Fitting a nanobody to riboflavin synthase

The surface this nanobody covers on riboflavin synthase from Ichthyocystis is assembled from short stretches of helix, strand and loop. It mixes hydrophobic side chains with small polar ones and a scattering of charges, most of them acidic.

The target sequence: MFTGIISGVGRVISVCPKSSGASVFVELCRDRSSGFDLSLVSVGDSVCVSGVCLTVVSVTDAGCGFDVSAETLSCTCLLDVTGALVNLETSLRPSSLVGGHFVYGHVDCVGKIVVWRSVCDSQEMVVSIPPLFAPYIARKCSIAVDGISLTVNGVEDGVEDVRFSVNLIPHTLSHTTSSNFDLSTSVNVEVDMMARYASRCAEVFLNCSRNNGV

The starting nanobody: QVQLQESGGGLVQAGESLRLSCAASGGTSDVYSMGWFRQAPGKEREFVASIKIRSDFTYAMDFVKGRFTISRDNSKNTLYLQMNSLKPEDTAVYYCAARNLTLDLKKVDEYNYWGQGTQVTVSS

Modelled complex:
Amino acid sequence: MFTGIISGVGRVISVCPKSSGASVFVELCRDRSSGFDLSLVSVGDSVCVSGVCLTVVSVTDAGCGFDVSAETLSCTCLLDVTGALVNLETSLRPSSLVGGHFVYGHVDCVGKIVVWRSVCDSQEMVVSIPPLFAPYIARKCSIAVDGISLTVNGVEDGVEDVRFSVNLIPHTLSHTTSSNFDLSTSVNVEVDMMARYASRCAEVFLNCSRNNGV
Amino acid sequence: QVQLQESGGGLVQAGESLRLSCAASGGTSDVYSMGWFRQAPGKEREFVASIKIRSDFTYAMDFVKGRFTISRDNSKNTLYLQMNSLKPEDTAVYYCAARNLTLDLKKVDEYNYWGQGTQVTVSS
């Protein structure tokens, strides 16, 4: 379990195919990883890598190795791209501060950046995702984009997609991979689990109402 | 608007090989992944294999693993399915598909663009 407050930035250095997935090694970008202490990371720990919860299988003085399943690689982005920058966060401890929201590291979909523009000292980003996620997206809700906890400013429902807007403040831009985003960048998206439960409860209620109607 | 055209289907004998092609045109810069599906008579359309456009990462179902290989030629915007050691149960209409968003690579409902299909018939 994670918070979506990024503690470091890494780079995918190697992607070695295996019979069912790949071995991926992520090297820390030392000048952007002051919150990510490799000396505190052990084999078997969980690390969120651009929104994907992975188990550490090796640790060096330069970074961490992961075994990534073929299923995970097929449903996410970034981890199979050598040279890609990734966001890093270690898992919550019982005493940890939750500065963002609860992030499970279970990517729901890959979205695409369709708006990327400066607004004063911040950046406006609009992300397009599959339309079936519309029930989980609301203004002022939390959402995770590449593992970054962000607040939804607006939502537009369409036939072929749903679009949500977020504002990235300078601190987020300087401490995450988001400073390297551009139009048509693919991103890992995880909806807020509370929104998922609320939507499921509403669905069950509507089905009961229809079944009780004449 | 992405347009997809399959070719390379036909009649072959069990144990032989066949290579399917899918030419993609239109707004292909928005495509996240492409894949192959198949539909046997009286059955639902089922996922066979997919490839991510940017990374060339491939994923294939266990029933074709080691026999079928998905690949792509960036310069020609063409998707391929190399089918080796064909069996009569591989007889189906094969469809090329593409999507600009991703949820589950195996779900038919998640692909935005489809070809017309090409028939593959494997005789014993």

Residues are numbered sequentially along each chain, without an antibody numbering scheme. All structures and binding effects here are computed rather than measured. Each mutant is made from, and compared with, the best design so far, called the reference. At first that is the starting nanobody, which the model cannot place reliably on the target.

The L101F/T102I/K106F mutant is set against the reference, and its predicted binding is about the same. All three replacements make CDR3, the nanobody's third binding loop, more hydrophobic, adding two aromatic rings and removing a hydroxyl and a charge. The binder still has no dependable placement, and the starting design stays.

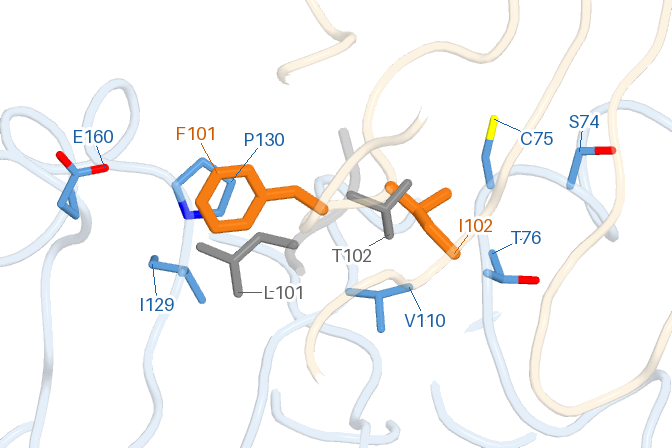
L101F and T102I, with old side chains in gray, new ones in orange, and target residues including C75, V110 and P130 in blue. Here and below, any dashes link polar atoms that lie close in one sampled model; the description keeps to bonds found in a majority of the models.

After Y32F/L101K/T102R, the predicted affinity is lower. CDR1 loses a hydroxyl, while CDR3 gains two long, positively charged side chains. Such charges are costly to bury without a partner, but neither design has a trustworthy pose to show whether that happens here.

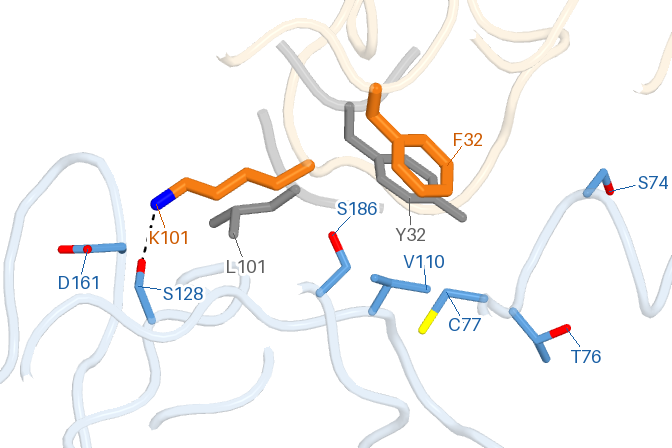
L101K and Y32F, shown with target residues including V110, S128, D161 and S186.

With D30H/Y59T/L101V in place, the binder is predicted to underperform the reference. It gives up an acid in CDR1, an aromatic ring in CDR2 and a little hydrophobic bulk in CDR3. There are no reliable contacts to say which loss matters.

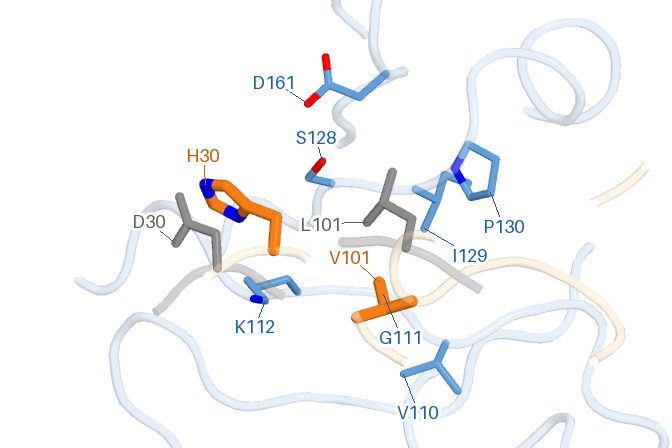
L101V and D30H, shown with target residues including V110, K112 and P130.

According to the structural model, D104G decreases binding. This single replacement removes an acidic side chain from CDR3 and makes the backbone more flexible. The pose remains uncertain, so the aspartate could be helping either through contact or by shaping the loop.

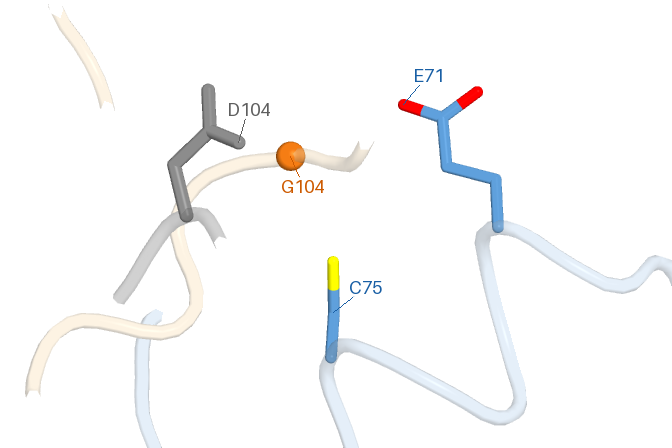
D104G, shown with target residues E71 and C75.

Set against the reference, the N100R/L101F/T102I mutant shows superior predicted binding, and it becomes the new reference. The nanobody now settles into a well-defined position. Its R100 forms a salt bridge with target E160, and its F101 ring lies against target S128, I129, P130 and D161. Binder I102 rests on target C75 and V110, and also makes a backbone-to-backbone hydrogen bond with V110.

The arrangement makes chemical sense, with nonpolar side chains covering a largely nonpolar patch and a positive charge meeting the acidic loop beside it. L101F/T102I brought no gain when paired with K106F, so the arginine may be helping here, K106F may have been hurting there, or both.

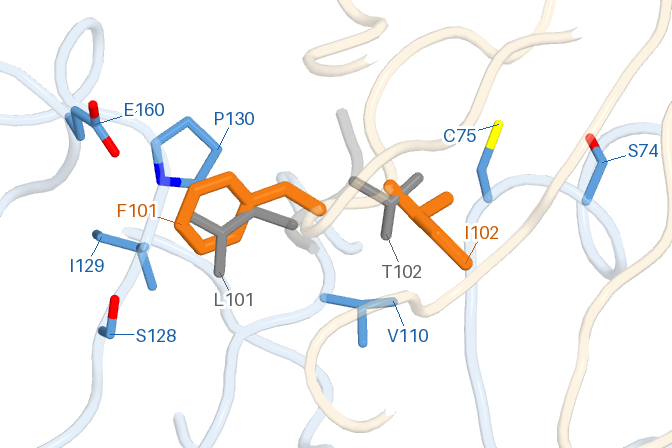
L101F and T102I, shown with target residues including C75, V110, S128 and P130.

After F101W/L103E/L105I, the computed affinity is lower, and the pose becomes uncertain again. In the reference, binder L103 sits among target C109, P130, L132 and F133, a hydrophobic cluster that is probably a poor home for glutamate. Tryptophan may also be too bulky for the space that binder F101 fills. The change at binder L105, which touches target S74, is milder, but the three effects cannot be separated.

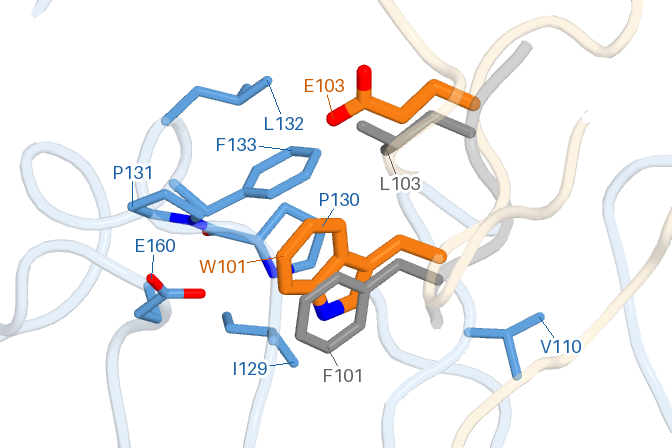
F101W and L103E, shown with target residues including I129, P130, L132 and F133.

Carrying S55Y/Y59L/R100Y, the binder is expected to fall short of the reference. Each replacement disturbs an existing contact: binder S55 hydrogen bonds to target D80, binder Y59 leans on target A70, and binder R100 pairs with target E160. A neutral tyrosine cannot keep that salt bridge. What the new side chains do instead is unclear, because the mutant cannot be placed with confidence.

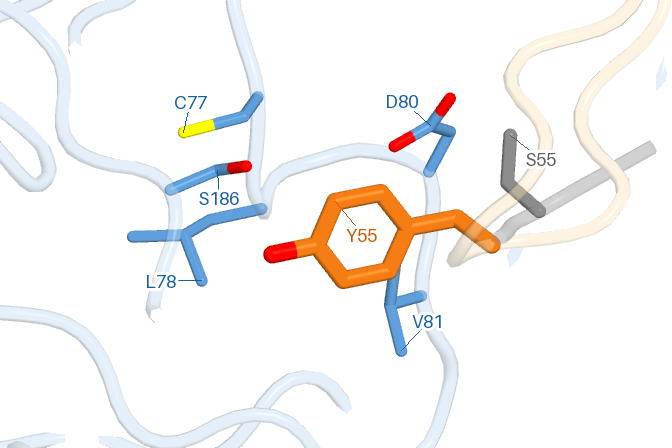
S55Y, shown with target residues including C77, D80 and V81.

In the model, F57L weakens binding. The reference's F57 ring, in CDR2, spreads across target A70, L73 and S74 on a helix and reaches D80 in the following loop. With leucine there, the defined pose is lost. Since this is the only replacement, hydrophobicity alone seems insufficient at this position, and the broad, flat ring probably matters.

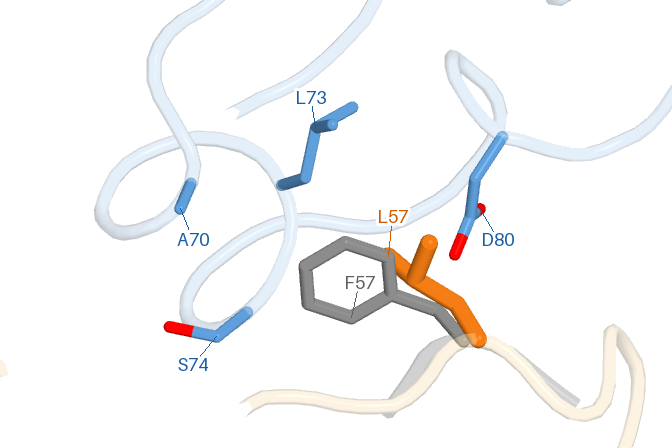
F57L, shown with target residues A70, L73, S74 and D80.

The Y32I/S55R mutant is compared with the reference, and its modelled binding is inferior. It removes the binder's Y32 ring from target V110 and S186, and swaps the serine that bonds to target D80 for arginine. A positive charge near that aspartate looks attractive, but arginine may be too long for a spot that serine already reaches. With no reliable pose for the mutant, either replacement could be responsible.

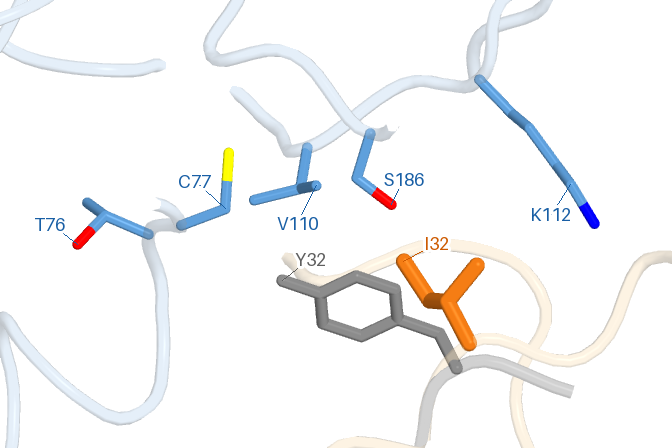
Y32I, shown with target residues including V110, K112 and S186.

After Y32S, the predicted affinity is much higher, and this mutant takes over as the reference. The tyrosine's contact with target V110 and S186 gives way to a serine hydrogen bond with target K112. Binder R100 also shifts its salt bridge from target E160 to D161, coming near the like charge of target R163.

The gain belongs to this one replacement. A plausible reading is that the large ring crowds this part of the interface, whereas a small polar side chain fits and finds a partner. A residue can touch the target and still be worth replacing.

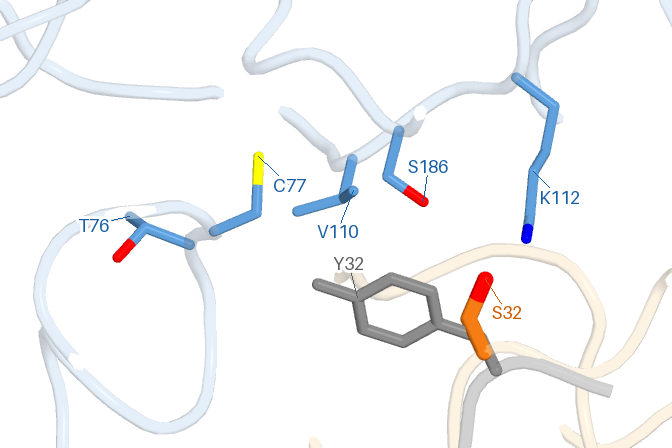
Y32S, shown with target residues including V110, K112 and S186.

With R54K/L103I in place, the binder is predicted to outbind the reference, and both replacements are carried forward. In CDR2, the arginine lay against target V81, while the lysine only grazes target S184. In CDR3, isoleucine keeps leucine's contact with target P130 and F133 but lets go of C109 and L132.

Those local changes do not obviously explain a gain. Elsewhere, though, binder R100 returns from target D161 to E160 and leaves the neighborhood of target R163, which may relieve some repulsion.

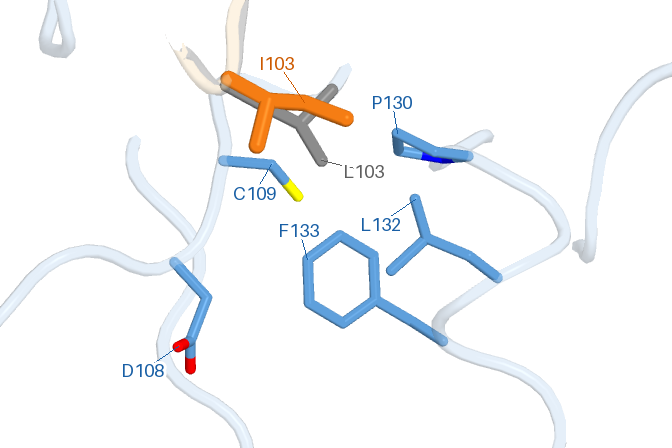
L103I, shown with target residues including C109, P130, L132 and F133.

According to the model, S55D/Y59L sharply decreases binding. The serine's hydrogen bond to target D80 is gone, and the new aspartate, while touching target V81, brings its negative charge close to D80. Repulsion between the acids is a likely contributor. In addition, leucine at binder position 59 keeps the tyrosine's contact with target S74 but loses A70, and binder F101 slips off target S128.

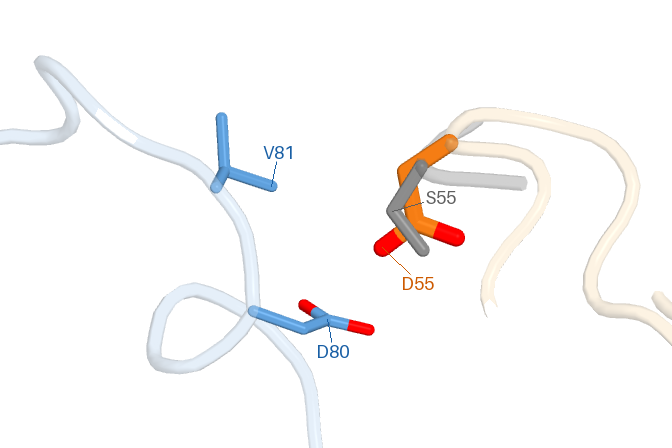
S55D, shown with target residues D80 and V81.

When the K54L/F57S/F101H mutant is set against the reference, its predicted binding is far inferior, and no dependable pose remains. Binder K54 has little contact to lose, so suspicion falls on the two phenylalanines. Serine cannot cover target L73, S74 and D80 as binder F57 does, and histidine offers a smaller, more polar ring to the patch around target I129 and P130.

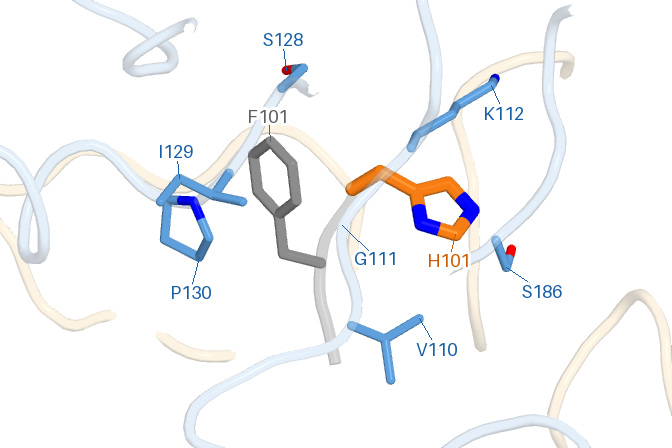
F101H, with the mutant laid onto the earlier design's pose, shown with target residues including S128, I129 and P130.

After D30H/S55M/R100Q, the computed affinity is much lower. Methionine touches target V81 but gives up the serine's hydrogen bond to target D80. Glutamine only brushes target E160, where arginine made both a salt bridge and a hydrogen bond to the backbone. Histidine loses the slight contact that binder D30 had with target K112. New contacts do appear, binder K52 with target S74 and binder K65 with target S19, but they apparently cannot make up for the lost polar pairings.

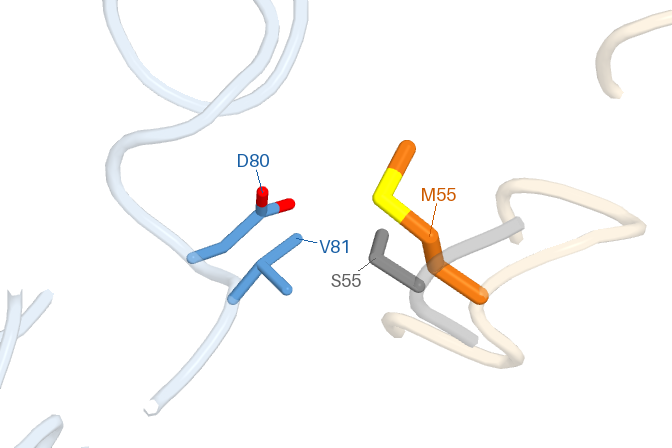
S55M, shown with target residues D80 and V81.

With K54N/R100N/I102N in place, the binder is expected to trail the reference by a wide margin. Binder position 54 merely trades a faint contact with target S184 for one with S186. Binder N100, however, has no lasting partner, so the link to target E160 disappears. Binder N102 still lies on target C75 and V110, but it presents a polar amide to nonpolar side chains, and the backbone hydrogen bond with V110 is lost. Binder Y59 and F101 also lose touch with target S74 and D161, respectively, suggesting a wider loosening.

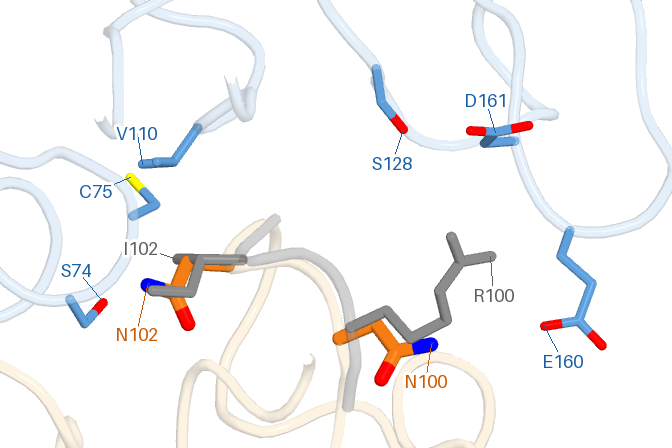
I102N and R100N, shown with target residues including C75, V110, E160 and D161.

In the structural model, D30P/F57Y/L105G increases binding, making this mutant the reference. Tyrosine preserves the ring's contact with target L73, S74 and D80 and adds a hydrogen bond to the backbone of target A70. With proline at position 30, the binder's backbone hydrogen bonds to target K112, which the aspartate only skimmed. Glycine gives up the leucine's contact with target S74, but neighboring binder D104 gains a backbone-to-backbone hydrogen bond with target D108, perhaps because the loop can bend more freely. Any of the three replacements could carry the gain.

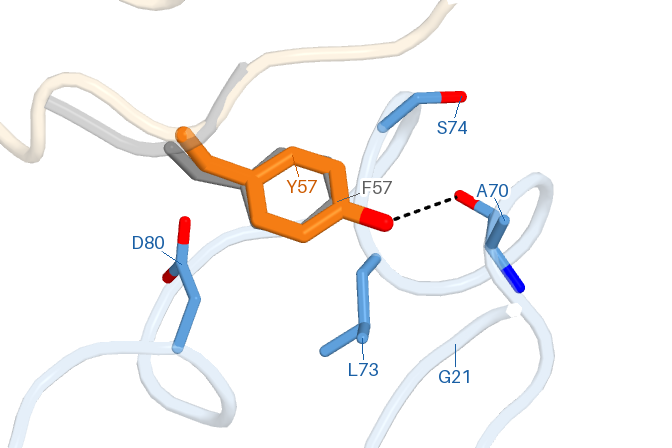
F57Y, shown with target residues including A70, L73, S74 and D80.

That mutant is the best design overall, carrying D30P/Y32S/R54K/F57Y/N100R/L101F/T102I/L103I/L105G relative to the start. Its predicted binding is far better than the starting nanobody's, and its interface is modelled with confidence.

The final sequence: QVQLQESGGGLVQAGESLRLSCAASGGTSPVSSMGWFRQAPGKEREFVASIKIKSDYTYAMDFVKGRFTISRDNSKNTLYLQMNSLKPEDTAVYYCAARRFIIDGKKVDEYNYWGQGTQVTVSS

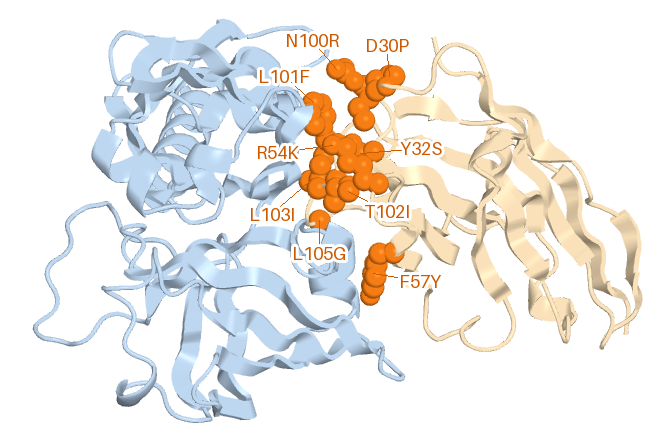
The whole final complex, with the target in pale blue, the binder in pale orange, and side chains that differ from the start as orange spheres.

Against this target, the predictions favor a hydrophobic stretch of CDR3 with a charge at each end. Binder F101 covers target S128 to P130, binder I102 covers target C75 and V110, and binder I103 meets target P130 and F133. On one side, binder R100 pairs with target E160. On the other, binder D104 touches target C75. Backbone hydrogen bonds to target D108 and V110 fasten the loop along a strand.

In CDR2, the predictions favor aromatic rings at 57 and 59 against the target helix from A70 to S74, with serine at 55 and the unchanged K52 engaging target D80. Binder K54 ends up hydrogen bonded to target S184 and S186. In CDR1, a small polar residue at 32 gives the clearest single gain, and it joins the backbone of binder P30 in bonding to target K112.

The predictions disfavor leucine in place of the ring at binder position 57 and, at least in the starting design, glycine at 104. The other warnings come from combined replacements and are less certain: avoid acidic or bulky side chains at 55, losing the ring at 59, neutral residues at 100, and polar or charged side chains from 101 to 103.